Mutating a Minibinder Against a BFN Domain-Containing Protein

The starting design is a 90-residue minibinder that lays its strands against those of its target, a BFN domain-containing protein. Every structure and outcome here is a prediction from a modelled interface, and none is measured.

Target: MPADVVRVEPVALMPTQAGCAVFLGDGEKVIVFYVDPSIGASINMALANEPAPRPLSHDLFTDTLKAMGARMMRALVVKVEGEVYFARLFLEAQNEVMERKVIELDARPSDCIAMAVRCGAPLYFLKEIWDNLEDMSEVLARMRAEDGG

Starting binder: MIPGLFQEVSSNGEFGIVEFRIPASEVPDPEKASPKNLPPALEALLYEARDRLIRENPDLFPDPEKFEWIQIVDKEGDEYVLIFAWKDKQ

Co-folded model of the target and the binder:
């Protein structure tokens, strides 16, 4: 068993009445993850490579990491309880003796997505979580067909 | 030979983690696998790297079966990245 995770990428964003639907895919399956409108806008701007007039919180965080000589390594969704998903954000930095260290933080998956797109960092789900999520590929295809007109 | 990097976990940390990198040229790939189809030899290297990590750090792993392990294998440029994250079982 060479890996316990599935690597995923955002493949579509669609506005909803209450926020934004983020579609994440592994190349074979697509799931949907709902986020606040502000997070949706943040992810969309990063995917479109369209900077905001003022730095968004995720832009400021990215700039802060760079200024401190740190970078985002990856993020991993590790747990789901009800409808709440928990992620771990992994950062690389150097300690005071120039040794590489990894910092591991609890983080919302929505923030991890926004940061990963900006940083070019991989996103993962535990395979056992991913495999239990409903495939929304046909729903996405239908939504794109209806919206394409 | 797989270089080890033992790294600190932050104040919010739940997981210990280490990353090994190995040049793709050093991994036999007779099928010339794509990035999505990793070479079979990587599984053997994954387990060898984990066994070495445990063996060389007995103070961290006095009973390796008491840990939950997450094993990540990916390719970044011309290197394969082998990542082990662990936490105590509840």
């Amino acid at each position: 068993m060479p890996a316990d995770v599935v690597r995923v990428e955002p493949v579509a964003l669609m506005p909803t009445q209450a926020g934004c639907a983020v579609f994440l895919g592994d190349g074979e399956k697509v799931i949907v993850f709902y986020v606040d409108p502000s997070i949706g806008a943040s992810i969309n701007m990063a995917l479109a490579n369209e900077p905001a007039p003022r730095p968004l919180s995720h832009d400021l965080f990215t700039d802060t990491l760079k200024a401190m000589g740190a970078r985002m390594m990856r993020a991993l969704v590790v747990k789901v309880e009800g409808e709440v998903y928990f992620a771990r954000l992994f950062l690389e930095a150097q300690n005071e003796v120039m040794e590489r260290k990894v910092i591991e933080l609890d983080a919302r998956p929505s923030d991890c997505i926004a940061m990963a797109v900006r940083c070019g960092a991989p996103l993962y789900f535990l395979k056992e979580i991913w495999d239990n999520l409903e495939d929304m590929s046909e729903v996405l295809a239908r939504m794109r067909a209806e919206d394409g007109g | 030979m797989i270089p080890g990097l033992f790294q600190e976990v932050s104040s919010n940390g739940e997981f210990g983690i280490v990353e090994f990198r190995i040049p793709a040229s050093e991994v036999p790939d007779p099928e010339k696998a794509s990035p999505k189809n990793l070479p079979p030899a990587l599984e053997a290297l994954l387990y060898e790297a984990r066994d070495r990590l445990i063996r060389e750090n007995p103070d961290l792993f006095p009973d390796p079966e008491k840990f939950e392990w997450i094993q990540i294998v990916d390719k970044e440029g011309d290197e394969y990245v082998l990542i082990f994250a662990w936490k105590d079982k509840q």

The binder's third strand pairs with the target's N-terminal backbone, while its Ile70 and Ile72 rest on a largely hydrophobic patch. Binder Glu19 and Asp74 form salt bridges with target Arg74 and Arg7, respectively. Each variant is made from the incumbent, the best design so far. Residues belong to the binder unless marked as the target's.

Q: Phe15 lies against target Val78, Arg88 and Glu104, and Gln71 pairs its backbone with target Asp4. What follows from Phe15 to Tyr with Gln71 to Asn?

A: Predicted affinity rises, and this variant becomes the incumbent. Tyr15 keeps those neighbours and also reaches target Phe90, while Asn71 preserves the pairing. Extra aromatic packing may help, but neither mutation can be credited alone.

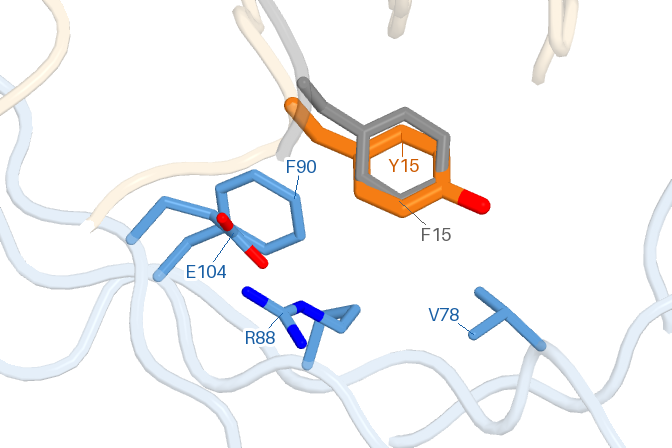
Phe15 to Tyr, with the old side chain gray, the new one orange, and target Val78, Arg88, Phe90 and Glu104 blue. In every panel, a dashed line is a polar contact in that particular model; the description keeps to bonds found in a majority of the models.

Q: Neither Leu38, in a loop, nor Ala85, on the fourth strand, makes lasting contact with the target. How do Leu38 to Arg and Ala85 to Leu fare?

A: The variant is a better predicted binder and takes over. Leu85 meets target Phe90, though Arg38 has no stable partner. The binder shifts, bringing Arg50 and Trp69 onto target Pro2 and parting Glu14 and Tyr15 from target Arg88. The gain may reflect this new seating.

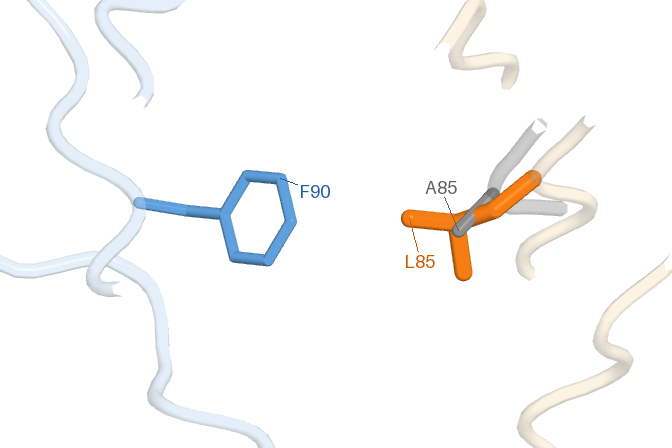
Ala85 to Leu, beside target Phe90.

Q: Asn71 now touches target Pro2 and pairs with the backbone of target Ala3. What does reverting Asn71 to Gln do?

A: The mutation is predicted to be advantageous and is kept. Gln71 retains those contacts and hydrogen-bonds to target Asp4, which also gains a salt bridge from Arg38. The longer amide probably suits the shifted pose.

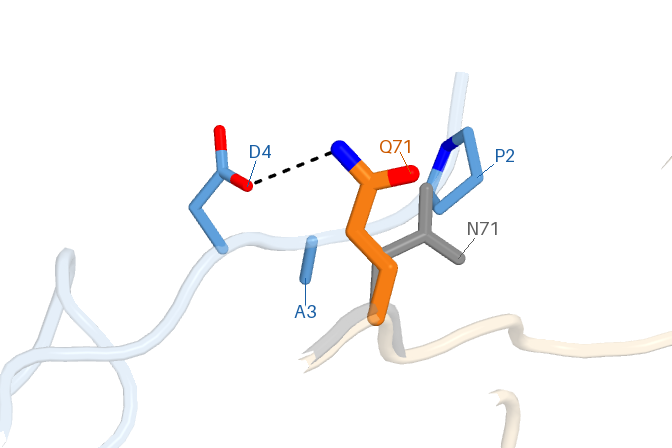
Asn71 to Gln, with target Pro2, Ala3 and Asp4.

Q: Tyr15 makes a backbone hydrogen bond to target Glu104, and Gln71 bonds to target Asp4. What about Tyr15 to Ile with Gln71 to Val?

A: Predicted affinity falls sharply. Val71 keeps the strand pairing but drops the bond to target Asp4, and both Ile15 and Glu14 lack backbone bonds to target Glu104. Losses at either site could be responsible.

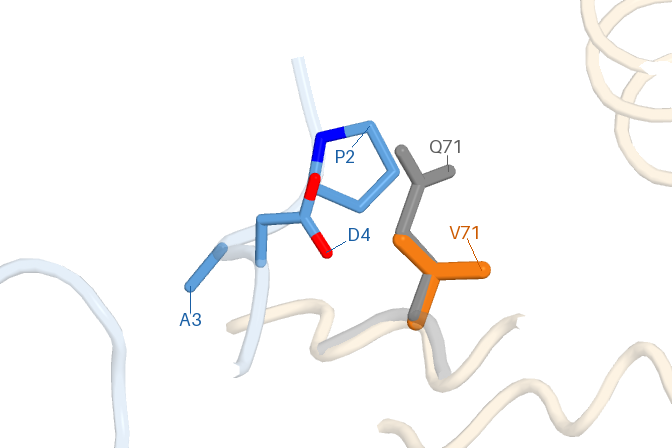
Gln71 to Val, with target Pro2, Ala3 and Asp4.

Q: Arg38 pairs with target Asp4, while Asp74 engages target Arg7 and Tyr124. Where do Leu38's return, Arg38 to Leu, and Asp74 to Glu lead?

A: They give a much poorer predicted binder. The pose moves, Leu38 settles on target Pro2, and Glu74 trades target Arg7 for target Arg74. Trp69 also loses its backbone pairing with target Ala3. The original salt bridges plausibly held the binder in register.

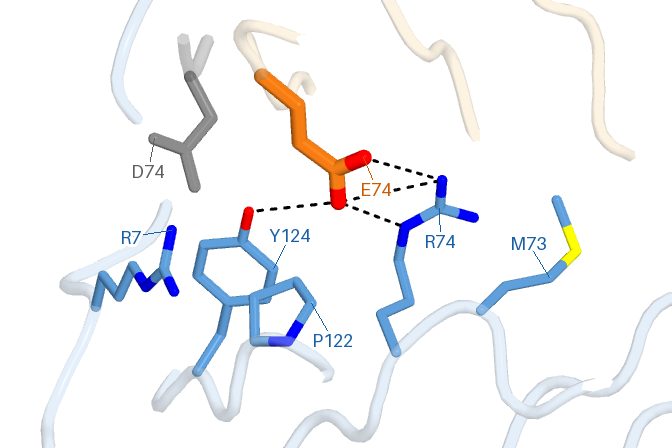
Asp74 to Glu, with target Arg7, Arg74 and Tyr124.

Q: Glu14, in a loop, bonds through its backbone to target Glu104 despite their like charges, and Ile72 sits on target Val5 and Tyr124. How do Glu14 to Ile and Ile72 to Leu compare?

A: Together they are predicted to be damaging. Ile14 removes the repulsion and touches target Arg88, while Leu72 adds target Arg74. Asp74 no longer packs against target Tyr124, but the contacts offer no clear explanation.

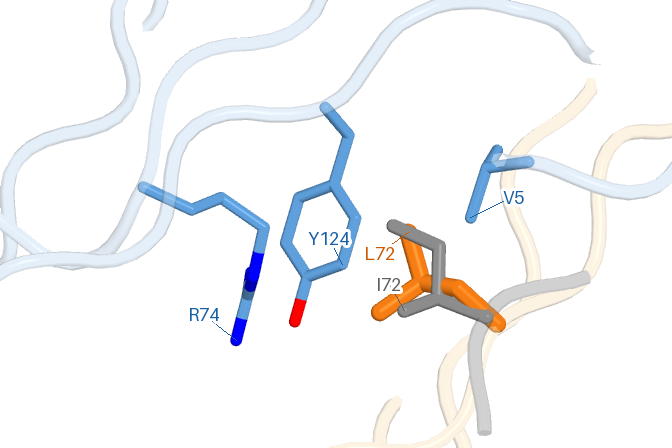
Ile72 to Leu, among target Val5, Arg74 and Tyr124.

Q: Asp74 has a salt bridge to target Arg7 and a hydrogen bond to target Tyr124. What happens with Asp74 to Trp alone?

A: Predicted affinity falls steeply. The binder cannot be placed reliably, so its new contacts are unknown. A bulky, neutral ring presumably cannot stand in for a small acid beside an arginine.

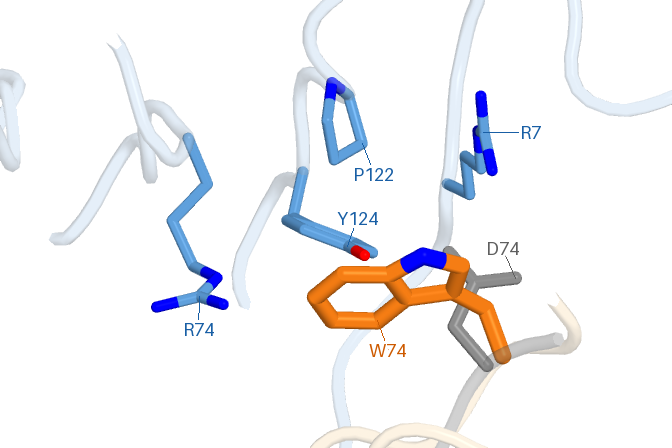
Asp74 to Trp, with the variant laid onto the earlier pose near target Arg7, Arg74, Pro122 and Tyr124.

Q: Arg38 offers its positive charge to target Asp4. What is the effect of Arg38 to Leu by itself?

A: It is predicted to be severely damaging. Leu38 only grazes target Met1 and Pro2, and Arg50 and Trp69 let go of the target's N-terminus. The salt bridge seems to secure that segment. This mutation could therefore explain the earlier drop with Glu74, whose own effect stays uncertain.

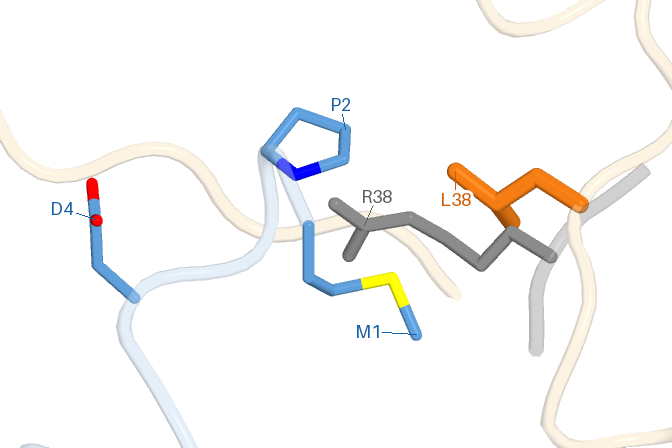
Arg38 to Leu, with target Met1, Pro2 and Asp4.

Q: Tyr15 leans on target Glu104 and bonds to it through the backbone. What comes of Tyr15 to Phe?

A: The mutation is predicted to be tolerated, with about the same result, so the incumbent keeps Tyr15. Phe15 preserves the bond and also touches target Val78 and Arg88. The hydroxyl appears dispensable in this pose.

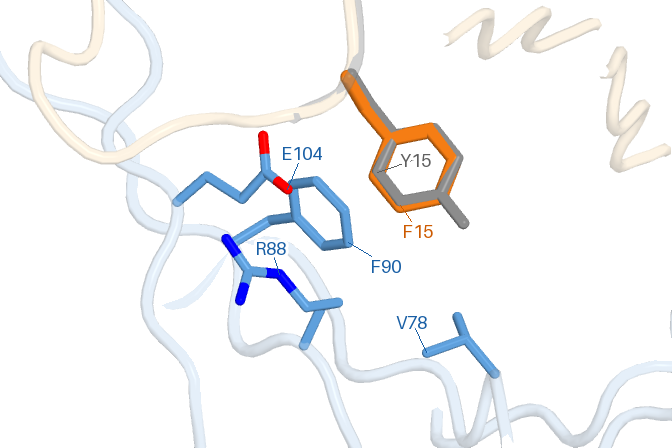
Tyr15 to Phe, with target Val78, Arg88, Phe90 and Glu104.

Q: Arg50, on the helix, touches target Pro2, and Asp74 holds target Arg7 and Tyr124. How does Arg50 to Glu with Asp74 to Leu turn out?

A: This is a far poorer predicted binder. Glu50 has no regular partner, and Leu74 merely rests on target Tyr124. The binder shifts, losing its backbone bonds to target Glu104. Removing the acid at 74 is a likely contributor, though Glu50 may share the blame.

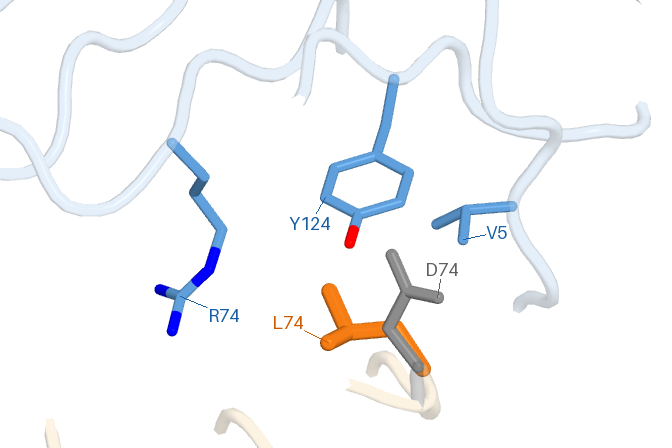
Asp74 to Leu, with the old binder laid onto the new pose near target Val5, Arg74 and Tyr124.

Q: Glu19, on the second strand, forms a salt bridge with target Arg74. What does Glu19 to His bring?

A: Predicted affinity falls. His19 hydrogen-bonds to that arginine and touches target Met73, but a mostly neutral ring probably cannot replace the attraction between full charges.

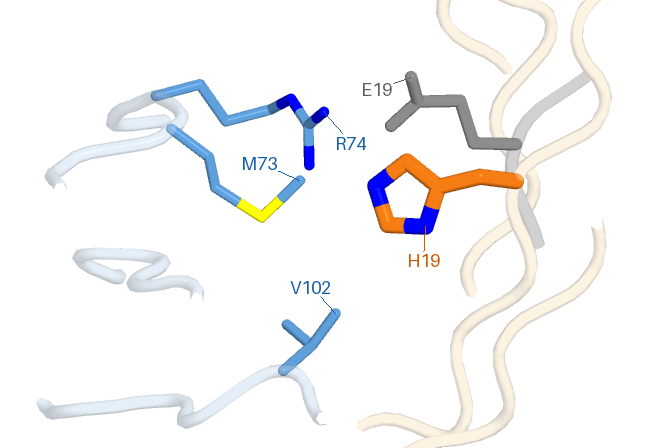
Glu19 to His, with target Met73, Arg74 and Val102.

Q: Arg50 contacts target Pro2, and Ile70 nestles against target Leu76 and Leu126. What of Arg50 to Asp with Ile70 to Tyr?

A: The pair is predicted to be highly damaging. Asp50 hardly reaches the proline, and Tyr70 exchanges target Leu76 for target Ala3. A large polar ring may fit the leucine patch badly, although its effect is not isolated.

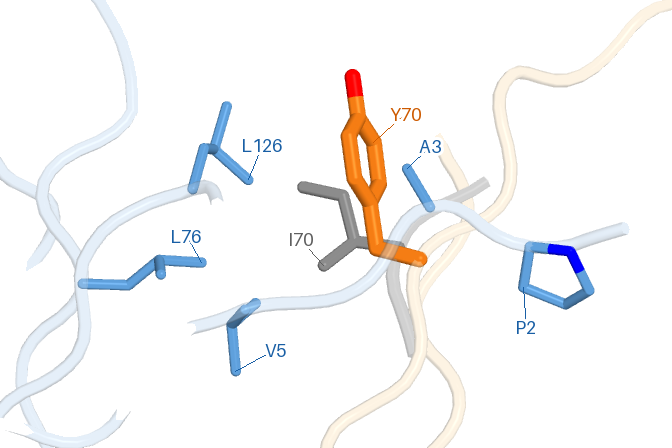
Ile70 to Tyr, with target Ala3, Leu76 and Leu126.

Q: Gln71 lies along target Pro2 and Ala3 and hydrogen-bonds to target Asp4. How does Gln71 to Phe do?

A: A poorer predicted binder results. Phe71 maintains the packing and backbone pairing but cannot make the side-chain bond. As with Asn and Val, this suggests that the current pose favors both reach and polarity here.

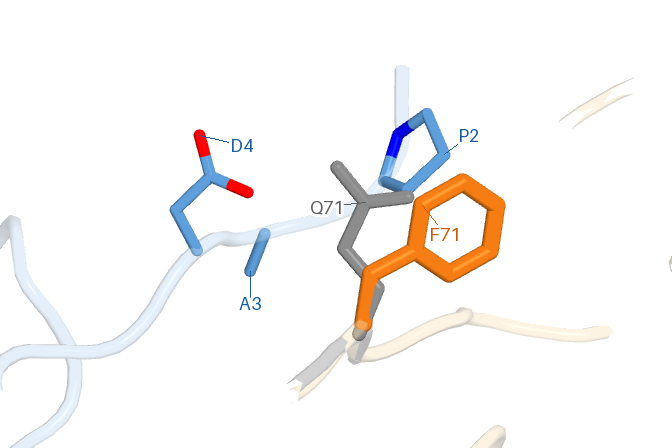
Gln71 to Phe, with target Pro2, Ala3 and Asp4.

Q: Lys36, in a loop, touches target Glu28, while Asp74 bridges to target Arg7. What follows from Lys36 to Asn with Asp74 to Tyr?

A: Predicted affinity falls. Tyr74 only brushes target Tyr124, and Glu19 switches from target Arg74 to target Arg100. Asn36 meets target Val6 and bonds to the backbone of target Arg7, which may partly offset the loss of the acid.

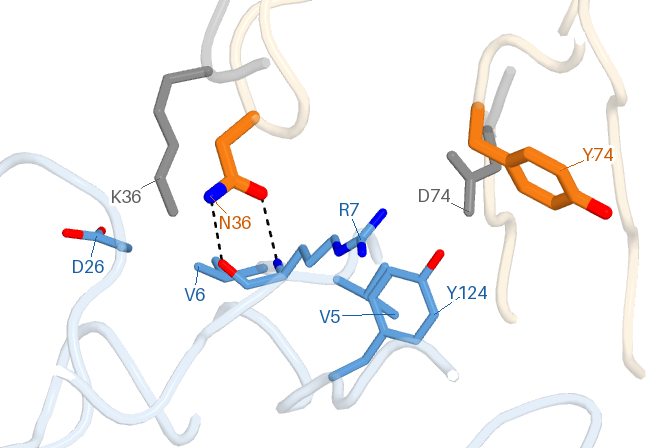
Lys36 to Asn and Asp74 to Tyr, with the old binder laid onto the new pose near target Val6, Arg7 and Tyr124.

Q: Gly4, on the first strand, skims target Arg100, and Arg38 pairs with target Asp4. What do Gly4 to Glu and Arg38 to Pro produce?

A: The variant is a much poorer predicted binder. Glu4 finds no consistent partner, Pro38 touches target Met1, and Arg50 and Trp69 again release the target's N-terminus. The resemblance to Leu38 points to the missing arginine, without clearing Glu4.

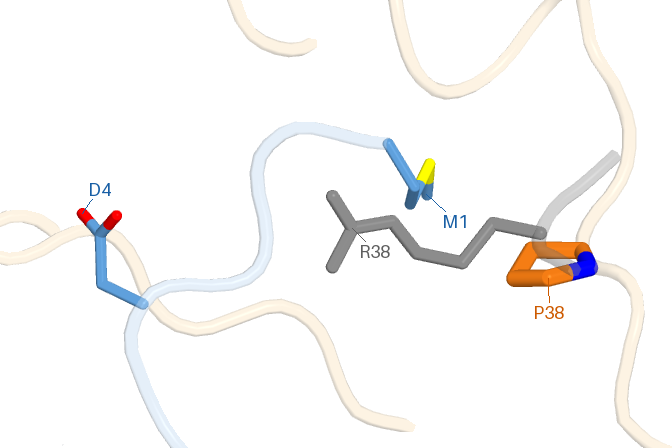
Arg38 to Pro, with target Met1 and Asp4.

Q: The Glu14 backbone bonds to target Glu104, and Ile72 covers target Val5 and Tyr124. How about Glu14 to Arg with Ile72 to Met?

A: Predicted affinity falls a long way. Despite its complementary charge, Arg14 does not engage target Glu104, and Tyr15 loses its backbone bond there. Met72, like Leu72, adds target Arg74 while Asp74 loses packing. A disturbed loop, a poorer fit at 72, or both may be the cause.

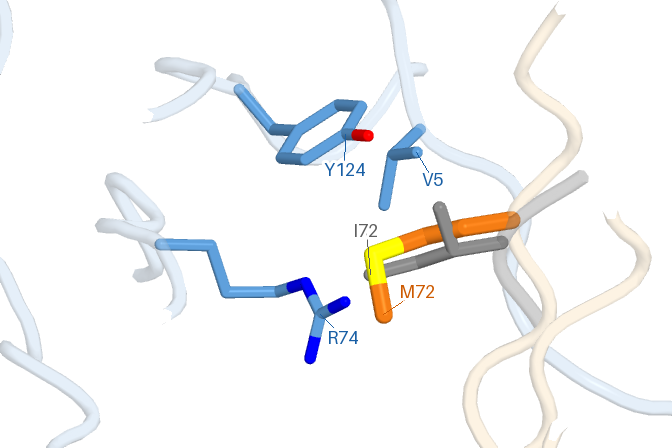
Ile72 to Met, among target Val5, Arg74 and Tyr124.

Q: Gly4 has only glancing contact with target Arg100. What does Gly4 to Ala do?

A: It is predicted to be advantageous, and the variant becomes the incumbent. Ala4 makes a backbone hydrogen bond to target Arg100, Glu14 settles against target Arg88, and Arg21 no longer sits near the like-charged target Arg71. Alanine is less flexible than glycine and may steady the strand.

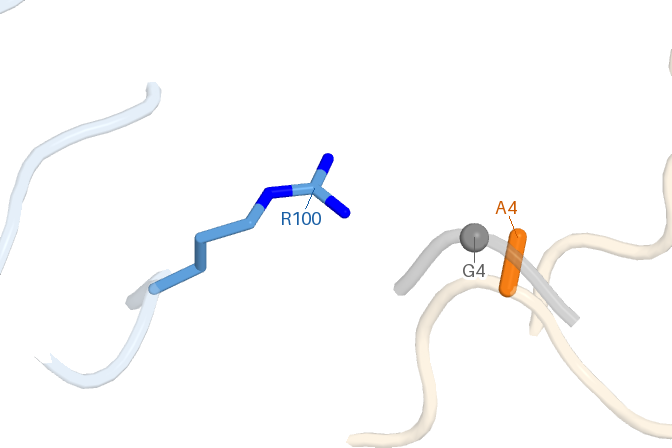
Gly4 to Ala, beside target Arg100.

This incumbent is the best design overall and a far better predicted binder than the start. It carries Gly4 to Ala, Phe15 to Tyr, Leu38 to Arg and Ala85 to Leu, with Gln71 restored.

Final binder: MIPALFQEVSSNGEYGIVEFRIPASEVPDPEKASPKNRPPALEALLYEARDRLIRENPDLFPDPEKFEWIQIVDKEGDEYVLIFLWKDKQ

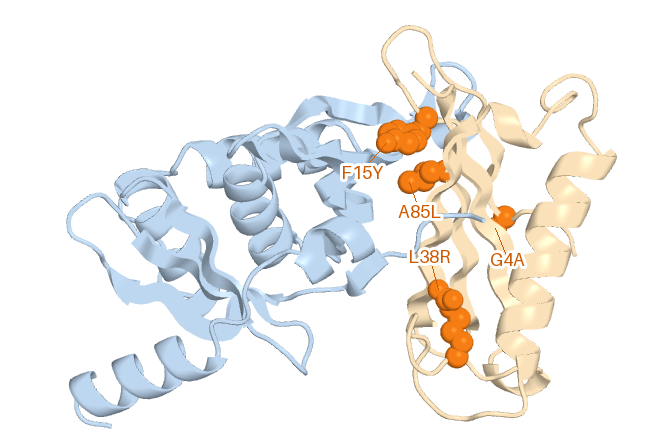
The final complex, with the target pale blue, the binder pale orange, and side chains that differ from the start as orange spheres.

The predictions favor a binder that holds the target's N-terminal segment. Trp69 and Gln71 pair with its backbone, while a long positive side chain at 38 and a long amide at 71 engage target Asp4. They also favor acids at 19 and 74, facing target Arg74 and Arg7, and alanine over glycine at 4. Either Tyr or Phe serves at 15.

Hydrophobic packing comes from Ile70, Ile72 and Leu85, although the evidence for these residues, as for Glu14 and Arg50, rests on paired mutations. The predictions disfavor hydrophobic replacements at 38, 71 and 74, histidine at 19, and changes that break the loop's backbone bonds to target Glu104. On this surface, added packing seldom appears to repay a lost, well-placed polar interaction.